A lone histidine sits at the edge of a largely helical, hydrophobic patch on GrpE, a co-chaperone protein from Alphaproteobacteria. That patch is the site for a 65-residue minibinder with two helices. Nothing here has been measured: the structures and all effects on binding are computed.

Target sequence: MTDHSETDNMMDTDQAKTSENSEEQVNQNDSKQQQEESPNGDDSQKKLEEMKDQLLRTMAEFENYKKRSEREISDMAKYSVTNFAKDMLIVSDNFNRALDAIPAQENQDNPLIKSLAEGIKMTENELAKAFKKHGIEKIDPLDKPFDHNYHQAIMEVEAEGAESGSVVEVLQSGYKIHDRLLRPAMVKVAK

Starting binder: MARRRRRGLTDEDARAIAREAQELKEEVRKPLRRFLRLLKKMGLDNNPDIKPLIKFIEKFLRSLA

Each variant is built on and compared with the template, the best design so far. Mutations always refer to the binder.

What happens when I17L, E20Y and F35S are made in the first helix?

Prediction: The variant is strongly deleterious, and no reliable pose emerges. In the template, Ile17 rests on the target's Met76 and Ala77, Glu20 hydrogen-bonds to its His134, and Phe35 lies against its Phe95, Leu116, Gly119, Ile120 and Thr123. A small, polar serine could hardly cover that surface, though any of the mutations may contribute.

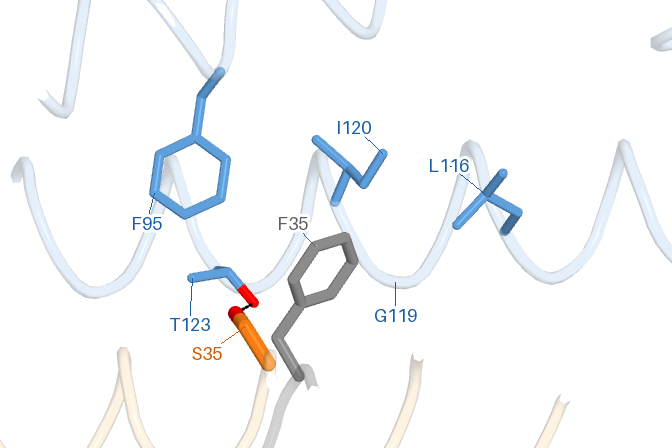
F35S beside the target's Phe95, Leu116, Gly119, Ile120 and Thr123, with the old side chain gray, the new one orange and target residues blue. Dashes in these pictures mark polar contacts in a single prediction; a bond that most other predictions lack is treated as absent in the text.

How does the binder fare with K25I, F35Y and F56V?

Prediction: It comes out far behind, without a trustworthy pose. The template's Lys25 leans on the target's Phe84, and Phe56, in the second helix, covers the target's Ile90, Val91 and Asn94. Valine offers less surface, while tyrosine at 35 would bring a hydroxyl into mostly nonpolar surroundings. Either could be costly.

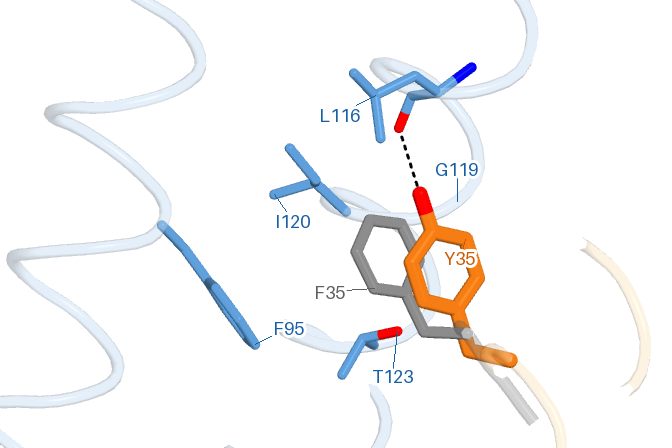
F35Y with the target's Phe95, Leu116, Gly119, Ile120 and Thr123.

What is the effect of D13W, A21V and E27Y?

Prediction: Predicted affinity falls steeply, and the binder cannot be placed with confidence. Originally, Asp13 touches the target's Ile73, Ala21 grazes its Ser80 and Val81, and Glu27 forms a salt bridge with its Lys133 and a hydrogen bond with its His134. Tyrosine cannot supply that charge pairing, and the added bulk at all three positions may also interfere.

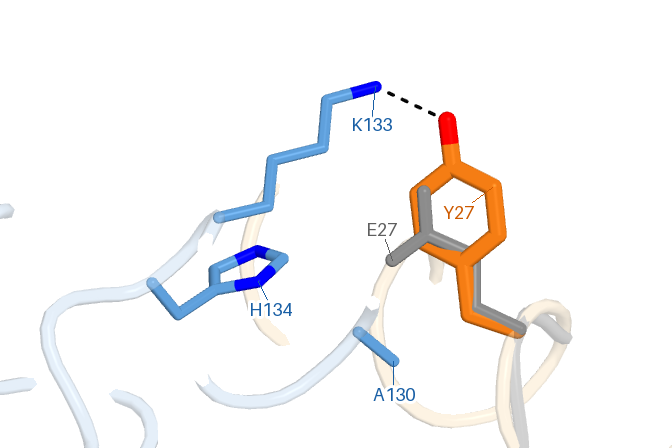
E27Y with the target's Ala130, Lys133 and His134.

What do R5T and F60V do together?

Prediction: The pair is beneficial and enters the template. Position 5, in a loop, has no lasting contact with the target before or after. In the second helix, Phe60 meets the target's Phe84, Asp87, Met88 and Val91, whereas Val60 keeps only Met88 and Val91. The smaller side chain may sit more comfortably, but the contacts alone do not explain the gain.

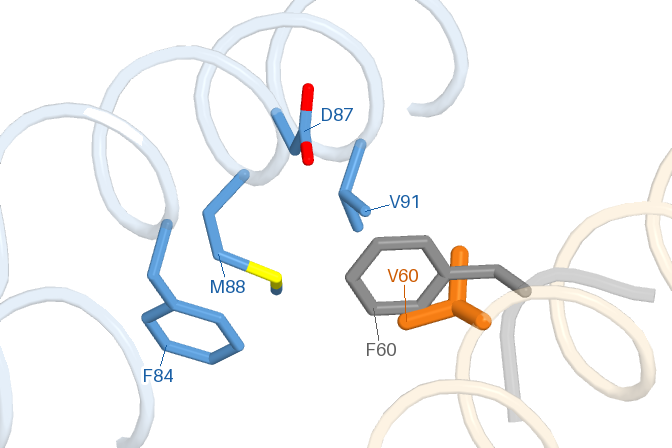
F60V with the target's Phe84, Asp87, Met88 and Val91.

How do L24K and F56W affect binding?

Prediction: Predicted affinity drops sharply. The binder's Leu24 nestles among the target's Val81, Phe84, Ala130 and His134. Lysine hydrogen-bonds to the backbone of the target's Ala77 but leaves Phe84 and Ala130, and Trp56 loses the target's Asn94. Other contacts shift, with the binder's Leu53 leaving the target's Phe95. Placing a charge in a hydrophobic hollow is a plausible cause, although the larger ring may share the blame.

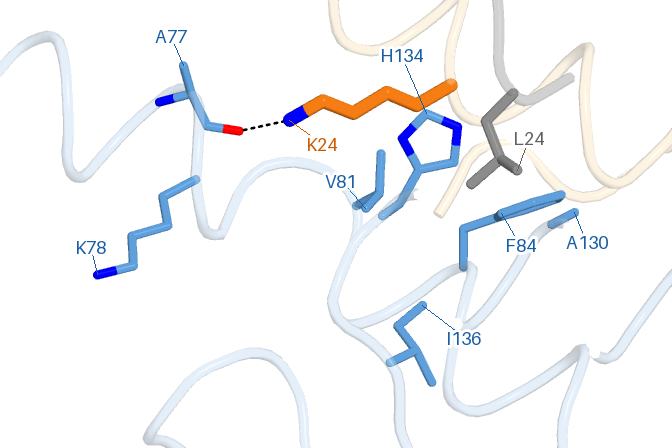
L24K with the target's Ala77, Lys78, Val81, Phe84, Ala130, His134 and Ile136.

What follows from E20D and E27Q?

Prediction: This variant lands far behind. The shorter Asp20 gives up the hydrogen bond to the target's His134. Uncharged Gln27 keeps neither its own bond to that histidine nor the salt bridge to the target's Lys133. The binder's Phe35 also slips off the target's Phe95. Chemically modest changes seem able to undo this polar anchor.

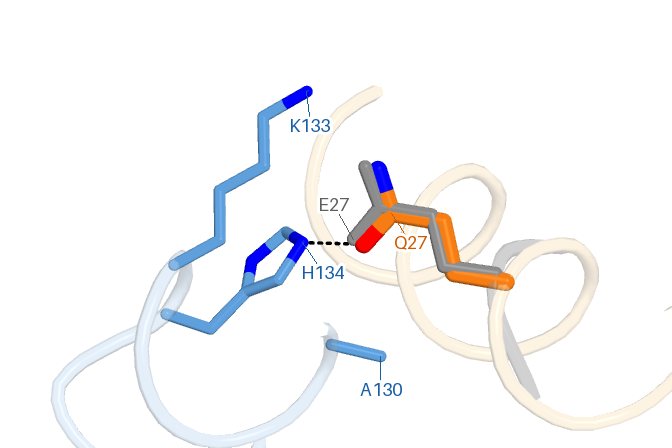
E27Q with the target's Ala130, Lys133 and His134.

Where do E20Q, L38M and L53D leave the design?

Prediction: Together they are highly deleterious. Gln20 only brushes the target's His134, while Met38 settles onto its Gly119, which leucine hardly reached. In the second helix, Asp53 trades leucine's contact with the target's Phe95 for a salt bridge to its Arg97. The new charge pair may be poor compensation for lost hydrophobic packing.

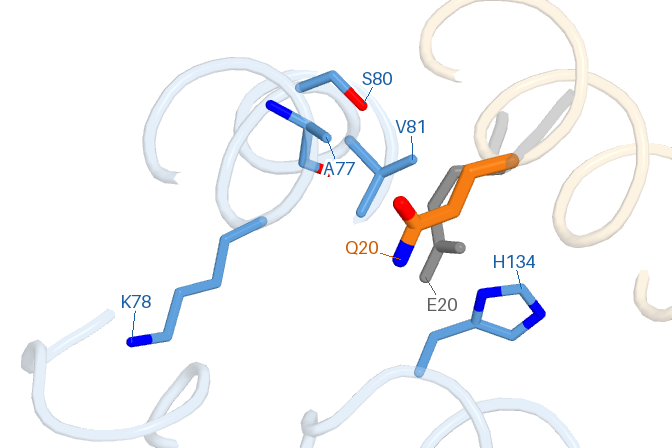
E20Q with the target's Ala77, Lys78, Ser80, Val81 and His134.

What comes of L38Y with D49Q?

Prediction: Predicted affinity rises, and both mutations are carried forward. Where Leu38 skims the target's Gly119, Tyr38 lies against Gly119 and Ser115 and hydrogen-bonds to the serine's backbone. Glycine has no side chain, leaving room for a flat ring. Loop position 49 makes no sustained target contact either way, so tyrosine is the likelier contributor, even though the binder's Met42 loses the target's Leu112 and Leu116.

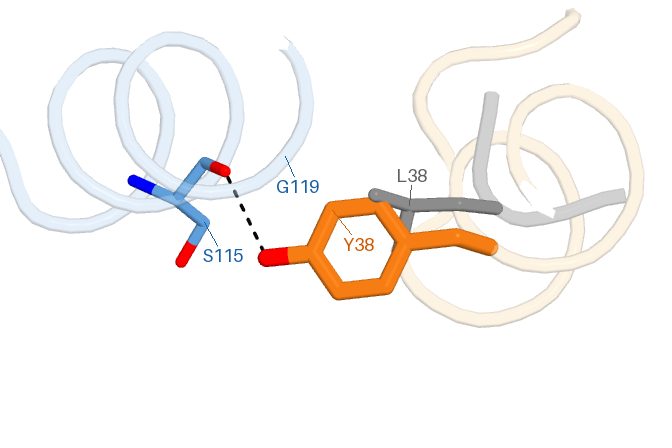
L38Y with the target's Ser115 and Gly119.

How does the template respond to E20G and R34E?

Prediction: The pair is neutral, so the template stays. Gly20 cannot make glutamate's hydrogen bond to the target's His134, and reversing the charge at 34 removes a salt bridge to the target's Glu126. Neither interaction appears essential, unless opposing effects cancel.

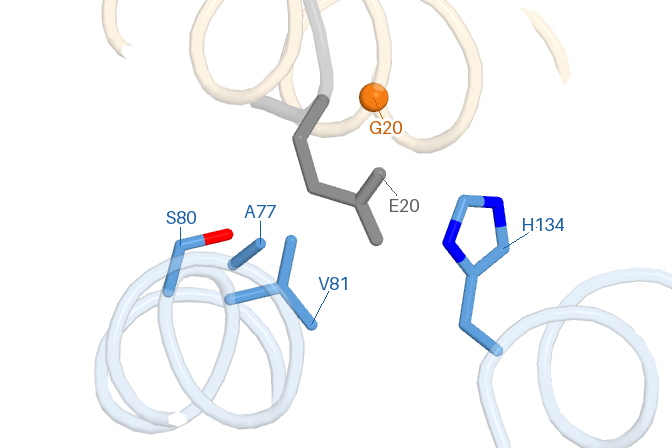
E20G with the target's Ala77, Ser80, Val81 and His134.

What changes with L44M and F56Y?

Prediction: Predicted affinity holds about level, and neither mutation is kept. In the loop, Met44 retains leucine's contacts with the target's Leu112 and Leu116 and adds its Ser115. Tyr56 hydrogen-bonds to the target's Asn94 but leaves its Ile90 and Val91, and the binder's Leu53 loses the target's Phe95. The gains may simply offset the lost packing.

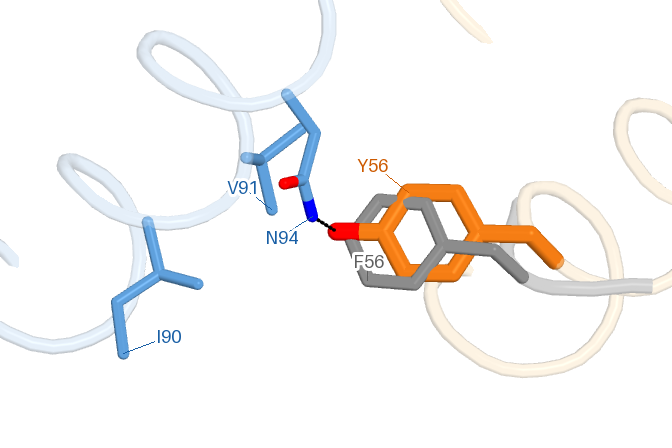
F56Y with the target's Ile90, Val91 and Asn94.

What is the result of E20F and P31Y?

Prediction: The variant finishes well behind the template. Phe20 lies against the target's His134, with a backbone hydrogen bond to it, and Tyr31 touches the target's Glu126 and Leu127 just as proline does. The binder's Glu27 shifts its packing from the target's Lys133 to Ala130. These contacts do not account for so large a loss, though replacing proline could alter the shape of the helix.

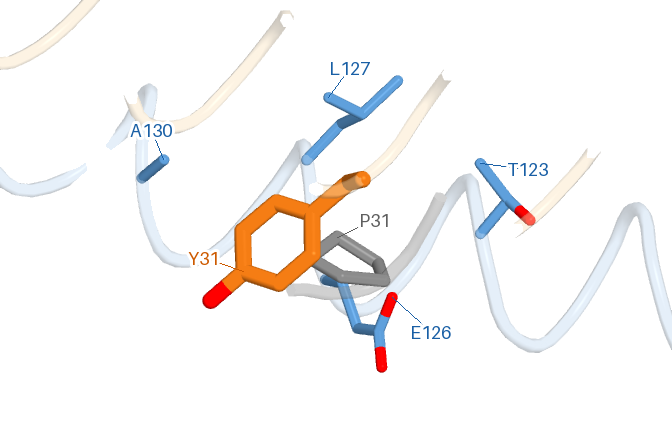
P31Y with the target's Thr123, Glu126, Leu127 and Ala130.

How do I17V and E23R compare with the template?

Prediction: They are deleterious. Val17 still meets the target's Met76 and Ala77, and position 23 remains only at the fringe of the target's His134. The binder's Glu27 stops packing against the target's Lys133, but that also happens in the neutral L44M and F56Y variant. The contacts offer no clear explanation.

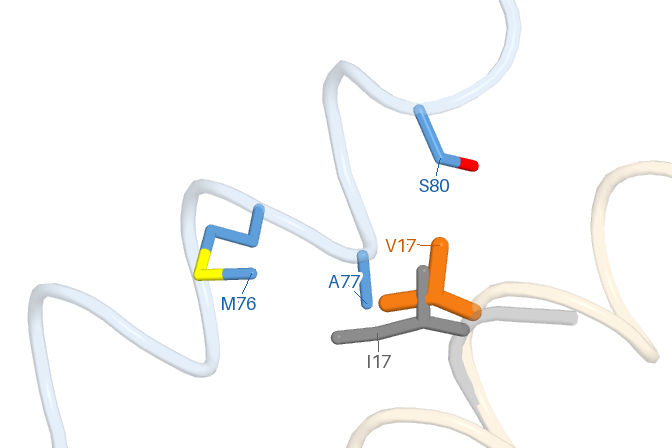
I17V with the target's Met76, Ala77 and Ser80.

What if D13E, I17Y and E20W are combined?

Prediction: Predicted affinity falls. Glu13 loses aspartate's contact with the target's Ile73, and Tyr17 keeps the target's Ala77 but not Met76. Trp20 exchanges the hydrogen bond to the target's His134 for packing against that residue and Val81. Large rings one turn apart may fit this end of the site poorly.

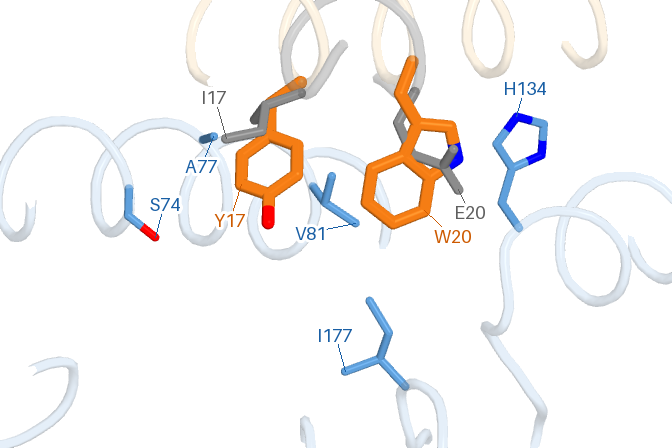
E20W and I17Y with the target's Ser74, Ala77, Val81, His134 and Ile177, the old binder laid onto the new pose.

What do E27Q and V28A bring?

Prediction: The combination is severely deleterious. Gln27 again lacks the salt bridge to the target's Lys133 and the hydrogen bond to its His134. Valine at 28 spans the target's Phe84 and Leu127, but alanine reaches only Phe84. The shared E27Q points to the glutamate's importance, although it is never changed alone and the thinner packing may add to the loss.

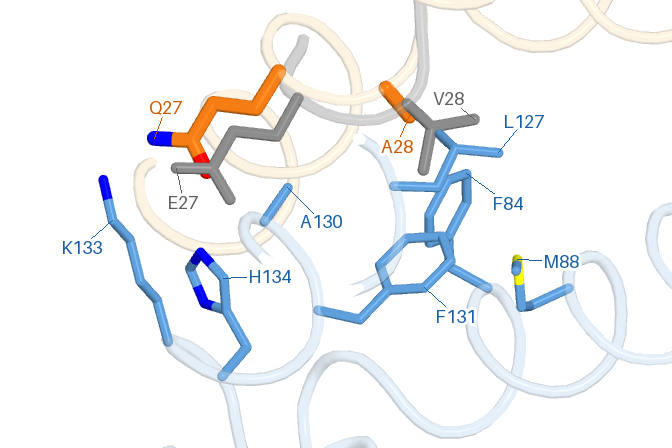
V28A and E27Q with the target's Phe84, Met88, Leu127, Ala130, Phe131, Lys133 and His134.

How does the design do with K25R and R34S?

Prediction: The effect is neutral, leaving the template unchanged. Arg25 leans on the target's Phe84 as lysine does, both having long, partly nonpolar side chains. Ser34 forfeits the salt bridge to the target's Glu126. As with R34E, that bridge looks dispensable.

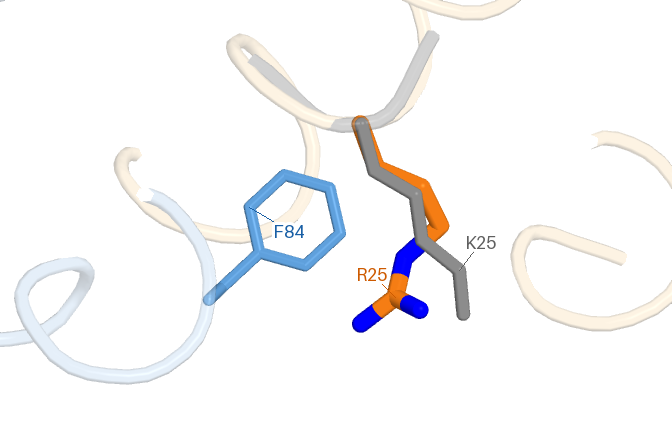
K25R beside the target's Phe84.

What is the outcome of E20G, V28I and I57S?

Prediction: The variant comes out ahead and becomes the template. Ile28 keeps valine's contacts with the target's Phe84 and Leu127 and adds its Met88, which the binder's Val60 now leaves. Gly20 drops the hydrogen bond to the target's His134, and Ser57 hardly reaches the target's Phe95, where isoleucine packed. The binder's Ile50 gains the target's Ile120, and Leu53 gains its Asn94. Fuller packing at 28 and a resettled second helix could explain the benefit, but no mutation is isolated.

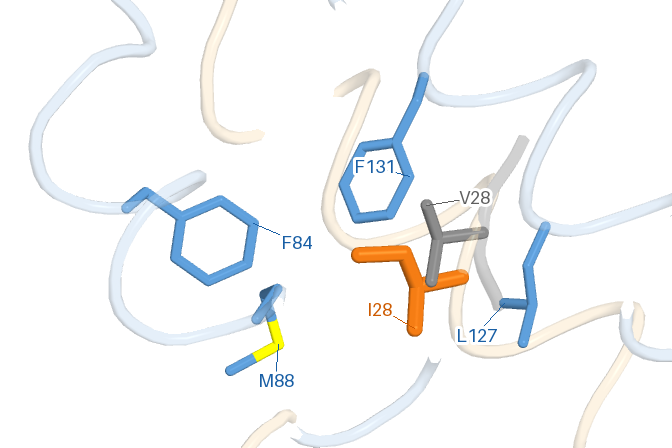
V28I with the target's Phe84, Met88, Leu127 and Phe131.

This template is the best design overall, carrying R5T, E20G, V28I, L38Y, D49Q, I57S and F60V. It comes out far ahead of the start in the prediction, with a confidently modelled interface.

Final binder: MARRTRRGLTDEDARAIARGAQELKEEIRKPLRRFLRYLKKMGLDNNPQIKPLIKFSEKVLRSLA

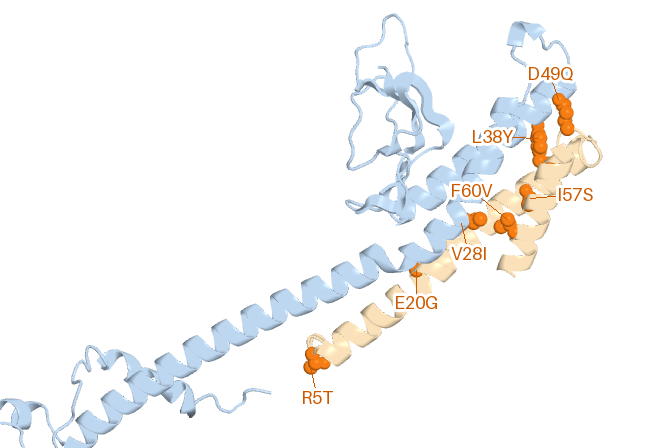
The final complex, with the target pale blue, the binder pale orange and side chains that differ from the start as orange spheres.

The predictions favor a continuous hydrophobic face on the binder's first helix. Ile17 covers the target's Met76 and Ala77, Leu24 and Ile28 flank its Phe84, and Leu32 and Phe35 meet its Phe95. The binder's Leu44, Ile50, Leu53, Phe56, Val60 and Leu64 extend that face through the loop and second helix, with valine sufficient at 60.

At the edges, the predictions favor an acidic side chain at binder position 27, facing the target's Lys133 and His134, and a tyrosine at 38 that reaches the backbone of the target's Ser115. Binder position 34 appears permissive, and 20 accepts glycine.

Since mutations always come in groups, the cautions are inferences. The predictions argue against putting charge at binder positions 24 or 53, removing it at 27, shrinking 28, replacing Pro31 or Phe35, and crowding 17 and 20 with aromatic rings.